# Mutating a nanobody against an alcohol dehydrogenase-like protein

The target was an alcohol dehydrogenase-like N-terminal domain-containing protein from Actinomycetes.

Target sequence: MRSVRYHRYGGPEVLRIEQVPEPEPGPGDLLVRAGAVGVTLPAVRKVRNEGEVTALPCTLGGEVAGRVIAVGAEVTDFAVGDRVVGLAFADAYADAVIVPTFTAGHVPDHVDFTHAVALVRSGQVAP

Starting nanobody, numbered sequentially along the chain: QVQLVESGGGLVQAGGSLRLSCAASGFTGEIILEHWYRQAPGKEREWVAAIPTGDGSTHYADSVKGRFTISRDNAKNTVYLQMNSLKPEDTAVYYCNVFTQLPRGGYRHYWGQGTQVTVSS

Computed backbone of the complex, before any changes:
């Protein structure tokens, strides 16, 4: 899959699109094919090394909306093919994204993924 | 080798308090997110609380919100669960889970062995 990573701190110029293996979801996780991803101030600050110190290479978290392509073994509230929105705490700028179910909500058919991400960012949970 | 060691479980009367600890050692990648889960006898494991390392936010299941507080001591690499106003329905084995990014760019969940919490009526 494609994934945005950085191997040194700096501005946007340090970000690279890399080919990496698709991740496996943990027991309480969704694997989501990303349709929309939010850009956040904490993500910008992390790339600039203005937050907590992290080991390199790094990925970025963010708000993600898309379709579920796999579920962890303990997931009961979601199924493959569901339209969802939630938070990824790493590797959100990727083709397939791990979204913990405790952050996730269903996206109604009439709501596009870009709007779903905007609602989560504003502090509203997708319906 | 990664080790997660839970402690602080025990027997307590309803309305009482316990503080669980999860000490992490031996990890080689970035810790992204730390969780508490619980499993009551004959029930499926359920998520209780989480704390991501990046932004200091805290997240809770509705059943424990307002009664439980998750926190982290970065210097000790230890996650805590302060459990107040305990109810008999909180009786379970409590598990620590740590979500990490591996140095090669993969991801892994690590589980502790669990600590028993028993709340008597």
């Amino acid at each position: 899959m494609r994934s945005v990573r950085y191997h040194r701190y700096g501005g946007p110029e340090v970000l690279r699109i890399e080919q990496v293996p698709e991740p496996e979801p943990g027991p309480g996780d969704l694997l989501v094919r990303a349709g929309a991803v939010g850009v956040t101030l904490p993500a910008v600050r992390k790339v600039r090394n203005e937050g907590e110190v992290t080991a390199l290479p790094c990925t970025l978290g963010g708000e993600v909306a898309g379709r579920v392509i796999a579920v962890g073994a303990e997931v009961t509230d979601f199924a493959v093919g569901d339209r969802v929105v939630g938070l990824a705490f790493a590797d959100a700028y990727a083709d397939a994204v791990i979204v913990p179910t405790f952050t996730a909500g269903h996206v109604p058919d009439h709501v596009d993924f870009t709007h779903a991400v905007a609602l989560v960012r504003s502090g509203q949970v997708a319906p | 080798q990664v080790q997660l060691v839970e402690s602080g479980g025990g027997l307590v009367q309803a309305g009482g308090s316990l503080r669980l600890s999860c000490a992490a050692s031996g990890f080689t990648g970035e810790i992204i997110l730390e969780h508490w889960y619980r499993q009551a006898p004959g029930k499926e494991r359920e998520w209780v609380a989480a704390i991501p390392t990046g932004d200091g936010s805290t997240h809770y299941a509705d059943s424990v919100k307002g009664r439980f507080t998750i926190s982290r001591d970065n210097a000790k690499n230890t996650v805590y669960l302060q459990m107040n106003s305990l109810k008999p329905e909180d009786t379970a084995v409590y598990y620590c889970n740590v979500f990490t990014q591996l140095p090669r760019g993969g991801y892994r969940h690590y589980w502790g062995q669990g600590t028993q919490v028993t709340v008597s009526s």

All structures and binding effects here are a prediction model's presumably reasonable guesses, and none was measured.

## 1. Q101E + G105D

Following Q101E + G105D, the nanobody was predicted to bind more weakly than the starting design. In CDR3, Q101 had grazed target R5, P57 and T59, while G105 made a backbone hydrogen bond to R5. Acids near an arginine look attractive, but the mutant could not be placed reliably, and the contacts don't explain why. The starting sequence remained the working design.

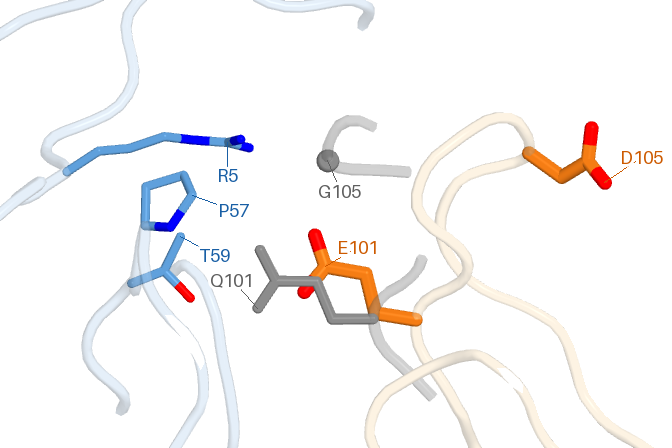
Q101E + G105D near target R5, P57 and T59, with old side chains gray, new ones orange and target residues blue. The close-ups each come from a single predicted structure, whose polar contacts are dashed; the discussion ignores those that don't recur across predictions.

## 2. H35F + Q101L

Carrying H35F + Q101L, the modelled complex appeared far less stable than the working design. H35 in CDR1 had rested against target F102, so phenylalanine offered a plausible aromatic pairing, yet no dependable binding mode emerged. Both mutations removed polar groups, which may have mattered, but their effects could not be separated.

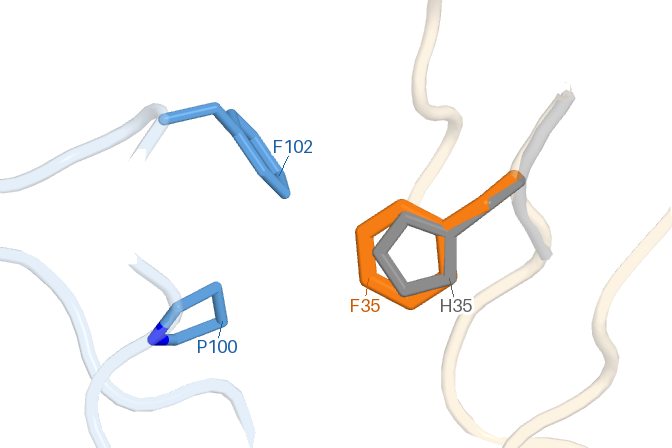
H35F overlaid on the earlier pose, beside target P100 and F102.

## 3. E30Q + H109W

Within the binder, E30Q + H109W sharply decreased predicted affinity. E30 in CDR1 had formed a salt bridge with target K46 and touched T54, while H109 in CDR3 lay against target G26 and P27 and hydrogen-bonded to D29. The mutant's placement was uncertain. Glutamine cannot form a salt bridge, and tryptophan may have been too bulky to reproduce the histidine's bond.

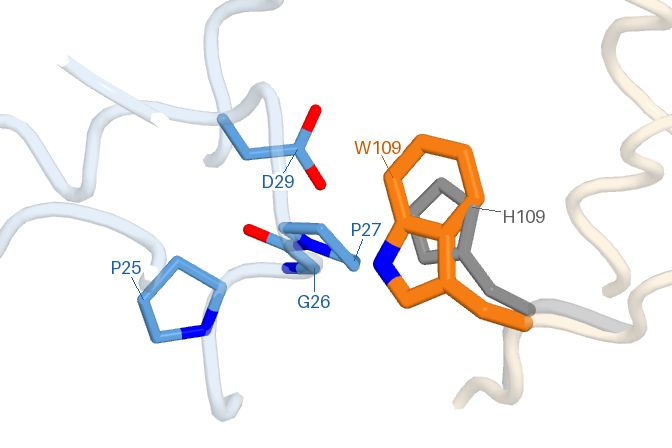
H109W overlaid on the earlier pose, with target P25, G26, P27 and D29.

## 4. A50D + G54I

With A50D + G54I in CDR2, computed binding was much weaker, and the nanobody had no clear position on the target. A50 had sat against target F102, and G54 only brushed target E52. Burying a carboxylate against a phenyl ring is costly, so I suspect A50D, although it was not tested alone.

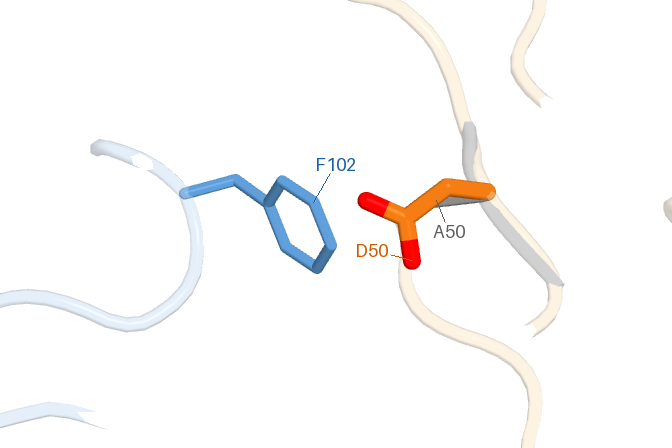
A50D superimposed on the earlier pose, next to target F102.

## 5. L33Q + G54R

The predicted complex carrying L33Q + G54R looked less stable than the working design. L33 in CDR1 had nestled against target F89 and F102, a greasy surface that probably suited glutamine less well. Arginine at binder position 54 might have reached target E52, but there was no trustworthy pose to support that pairing.

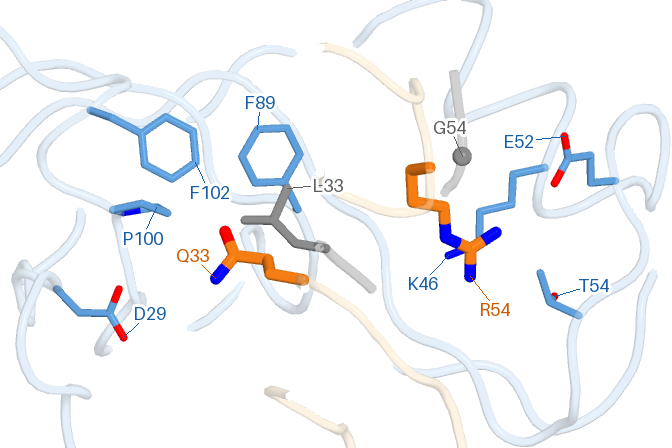
L33Q + G54R among target residues including E52, F89, P100 and F102.

## 6. E30D + L33E

The E30D + L33E mutations greatly lowered expected affinity and left the binding geometry unresolved. Aspartate kept the charge at binder position 30 but had less reach toward target K46. Probably more damaging, L33E put a charge where leucine had covered target F89 and F102.

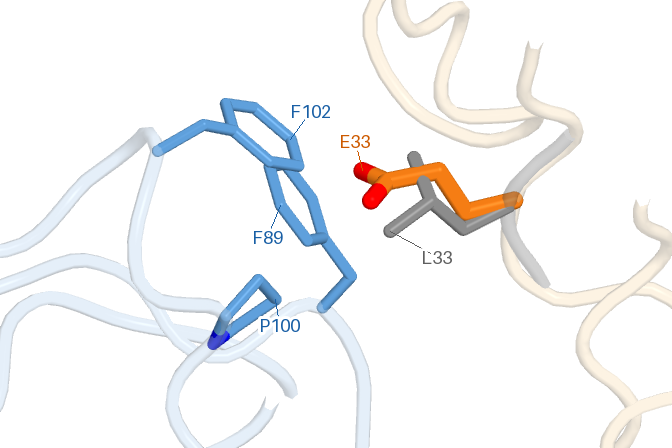
L33E overlaid on the earlier pose, with target F89, P100 and F102.

## 7. L33I + Y107L

After L33I + Y107L, the nanobody was predicted to bind far more weakly. Y107 in CDR3 had lain against target P23, A90 and D91 and hydrogen-bonded to D91, and leucine has neither its ring nor its hydroxyl. Isoleucine kept binder position 33 hydrophobic but changed its shape. With no reliable pose, either mutation could have been responsible.

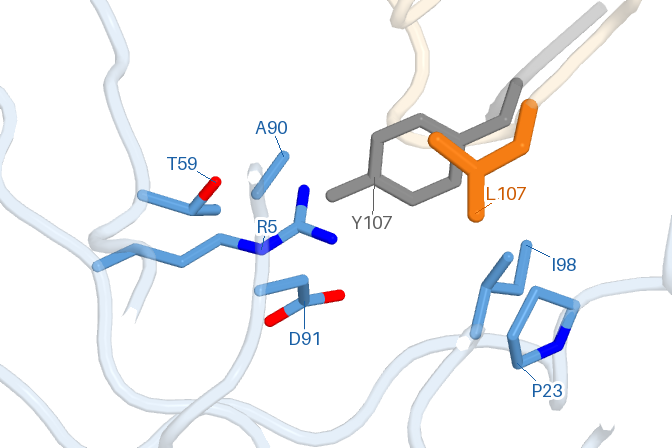
Y107L superimposed on the earlier pose, near target P23, A90, D91 and I98.

## 8. P52I + Y107R

With P52I + Y107R, the computed complex appeared much less stable, and its arrangement was uncertain. P52 had contacted target F89 and may also have stiffened CDR2. Arginine at binder position 107 could in principle pair with target D91, but may have been a poor substitute for a flat ring against target P23. The working design was still the starting sequence.

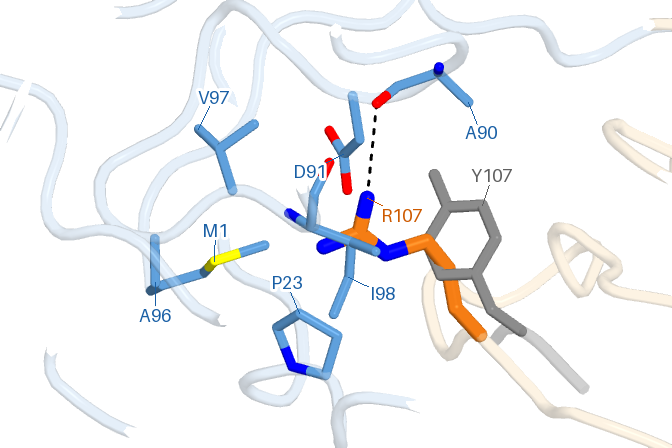
Y107R with nearby target residues including P23, A90, D91 and I98.

## 9. G54V + G105W

Introducing G54V + G105W increased predicted affinity. G105 had offered a backbone hydrogen bond to target R5, whereas W105 spread against target R5, V20 and P21. Binder V54 kept the glancing contact with target E52 and also skimmed F89.

The tryptophan looks like the larger contributor, since an indole can cover both nonpolar side chains and an arginine, but neither mutation was isolated. Both entered the working design.

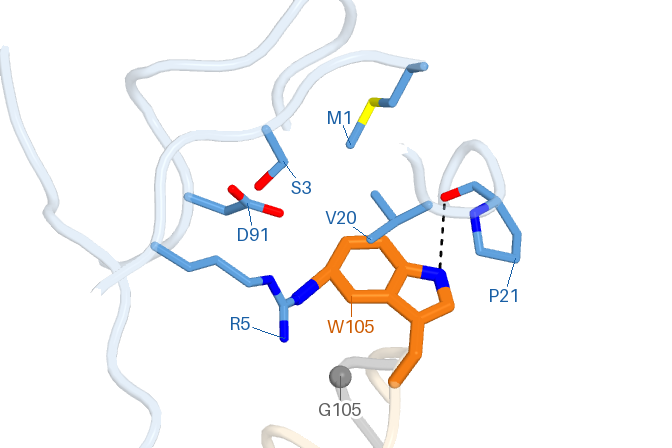
G105W with target M1, S3, R5, V20, P21 and D91.

## 10. H59Y + Q101R

Following H59Y + Q101R, modelled binding was stronger than in the working design. H59 in CDR2 had touched target F102, and the larger Y59 ring reached F89 as well. Where Q101 had hardly engaged, R101 leaned on target T59 and formed a salt bridge with D91, though it also came close to the positive charge of target R5.

Elsewhere, binder R104 gained a backbone hydrogen bond to target R5, while binder F99 and H109 lost their packing against target I98 and G26, respectively. The gains apparently outweighed the losses and any repulsion. Both mutations were kept.

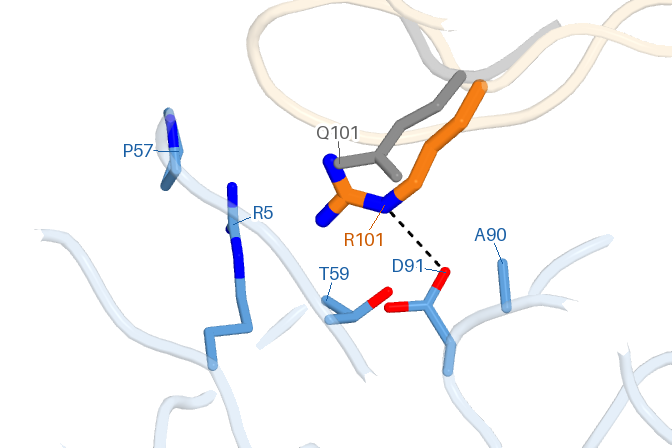
Q101R beside target R5, P57, T59, A90 and D91.

## 11. H35W + R104H

Carrying H35W + R104H, the predicted complex appeared far less stable than the working design, with no convincing pose. Tryptophan needed more room than H35 had occupied beside target F102, so crowding in these surroundings is one possibility. Binder R104 had held target R5 by a backbone hydrogen bond, which a side-chain swap need not break.

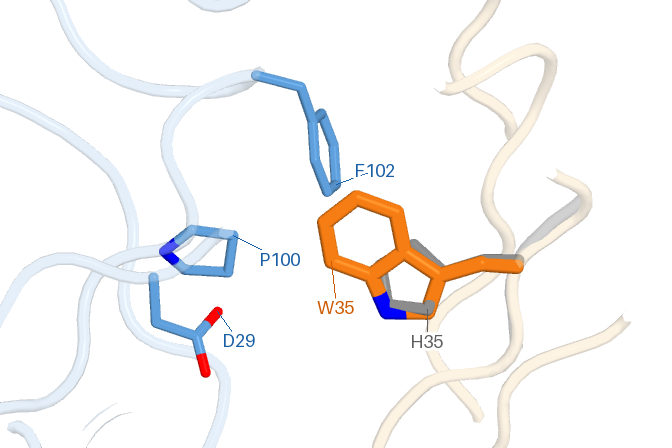
H35W near target D29, P100 and F102.

## 12. I32M + Y107F

Within the binder, I32M + Y107F strongly reduced computed affinity. I32 in CDR1 had contacted target F89 and A90, and Y107 by now lay against target P23, D91 and I98. Phenylalanine kept the ring but lacked the hydroxyl for bonding to D91. That suggests the bond mattered, although the mutant could not be positioned with confidence and the more flexible methionine may share the blame.

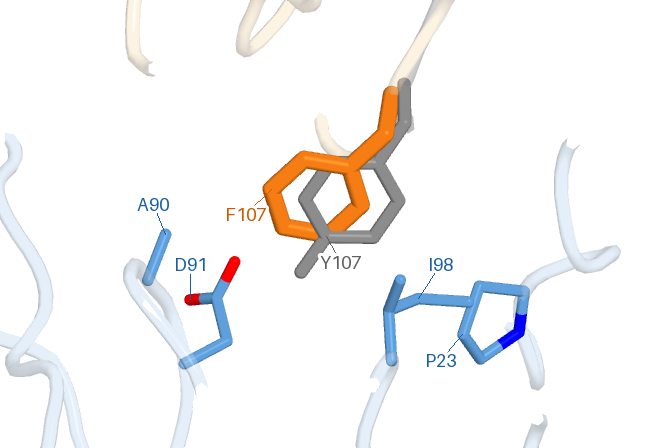
Y107F overlaid on the earlier pose, with target P23, A90, D91 and I98.

## 13. H35M + R101W

After H35M + R101W, the nanobody was expected to bind much more weakly. Methionine replaced the ring facing target F102 with a flexible chain, and tryptophan removed the charge that had paired with target D91. Either loss could explain why no well-defined complex was found.

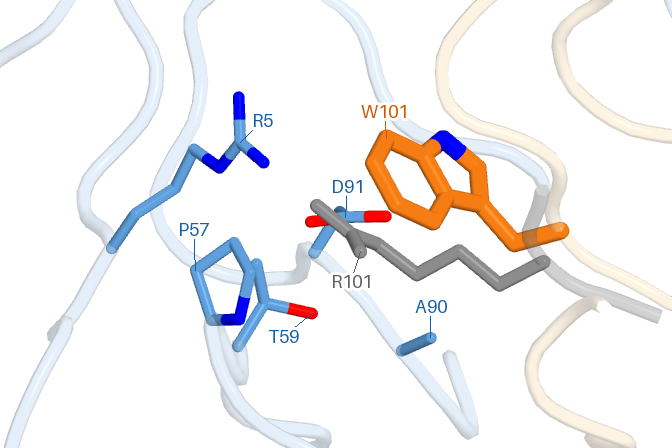
R101W superimposed on the earlier pose, near target R5, T59 and D91.

## 14. Y59L + R101E

The modelled complex with Y59L + R101E looked far less stable, and its geometry was unreliable. Leucine removed the aromatic ring that had spanned target F89 and F102. Glutamate might have suited target R5, but it would also face target D91, presumably turning a salt bridge into repulsion. The working design stayed as it had been since mutant 10.

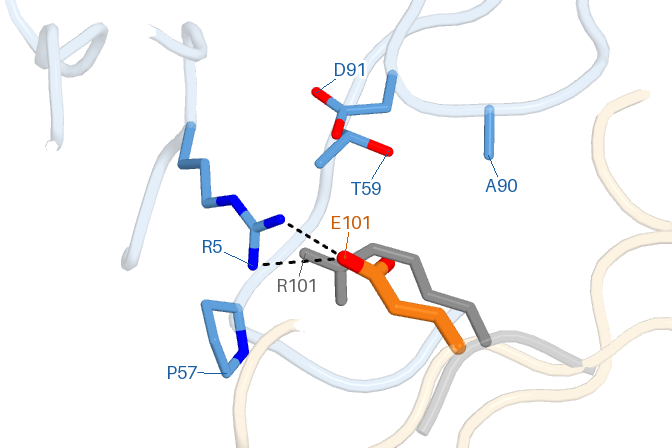
R101E with target R5, P57, T59, A90 and D91.

## 15. L33Y + H35W

The L33Y + H35W mutations in CDR1 raised predicted affinity. Y33 kept leucine's contacts with target F89 and F102, extended to P100 and D29, and hydrogen-bonded to D29. W35 retained histidine's contact with target F102 and added G28 and P100.

The surrounding interface shifted too. Binder framework residue Y37 gained a hydrogen bond to the backbone of target G28 and a contact with E74, and binder V54 settled against target F89. Binder E30 and R45 lost their salt bridges to target K46 and E74, and binder I32 stopped packing against target A90.

H35W had also been part of a large predicted loss in mutant 11. It may need Y33 alongside it, or R104H may have been harmful in that setting. Both L33Y and H35W were carried forward.

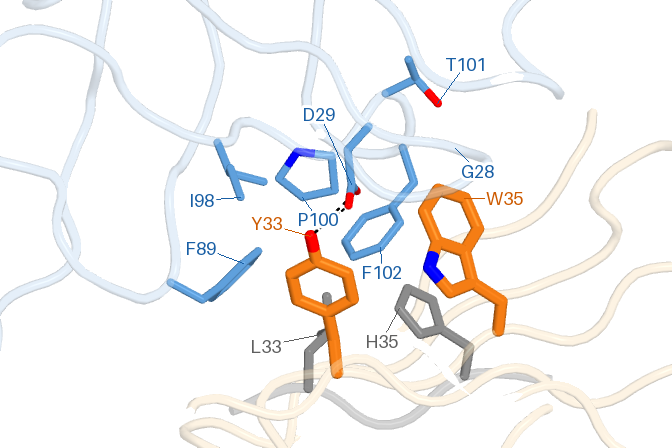
L33Y + H35W with target residues including G28, D29, F89, P100 and F102.

## 16. E30Y + R104H

Following E30Y + R104H, the nanobody was predicted to bind about as strongly as before. E30, now without its salt bridge, had only grazed target T54, and Y30 similarly brushed target T59 and A90. H104 preserved the backbone hydrogen bond that R104 had made to target R5. Neither side chain seemed important in this background, and the mutations were not kept.

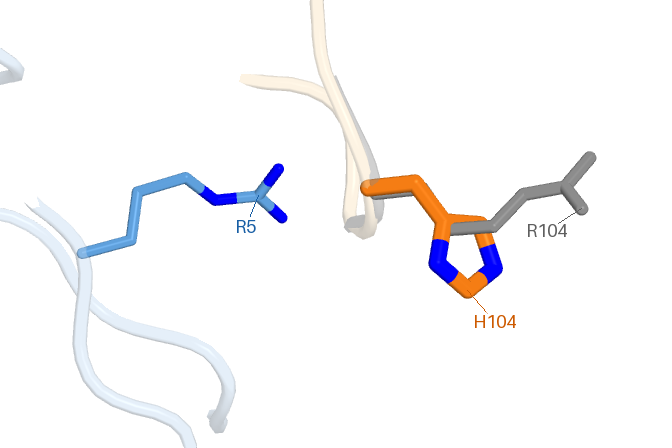
R104H beside target R5.

## What the predictions favor

The best design overall was mutant 15, carrying L33Y + H35W + G54V + H59Y + Q101R + G105W. Its predicted binding was far better than the starting design's, and its interface was modelled with confidence.

Final sequence: QVQLVESGGGLVQAGGSLRLSCAASGFTGEIIYEWWYRQAPGKEREWVAAIPTVDGSTYYADSVKGRFTISRDNAKNTVYLQMNSLKPEDTAVYYCNVFTRLPRWGYRHYWGQGTQVTVSS

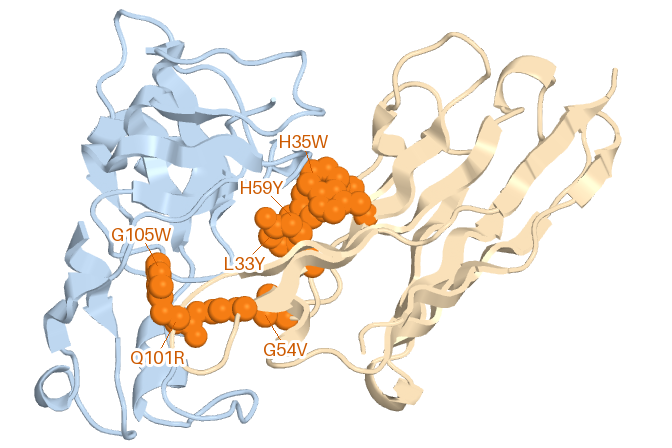
The whole final complex, with the target pale blue, the binder pale orange and side chains that differ from the start as orange spheres.

The predictions favor aromatic and nonpolar cover over target F89, P100 and F102. Binder Y33, W35, W47 and Y59 supplied the rings, with I32, A50, P52 and V54 filling in around them. Y33 and W35 are best treated as a pair. At the edge of this patch, binder tyrosines 33 and 37 provided hydrogen bonds to target D29 and G28.

In CDR3, the predictions favor a large aromatic at 105, where tryptophan ended up covering target M1, V20, P21, P23 and D91 and bonding to the P21 backbone. They also favor arginine at 101 and tyrosine at 107, both engaging target D91. Binder F99 on target I98, and binder H109 and W111 on target P27, rounded out the interface.

Since mutations always came in pairs, the warnings are inferences. Avoid acids at binder positions 33, 50 and 101, glutamine at 33, and replacing Y107 even with phenylalanine. Binder positions 30 and 104 looked more forgiving, though only in the final background.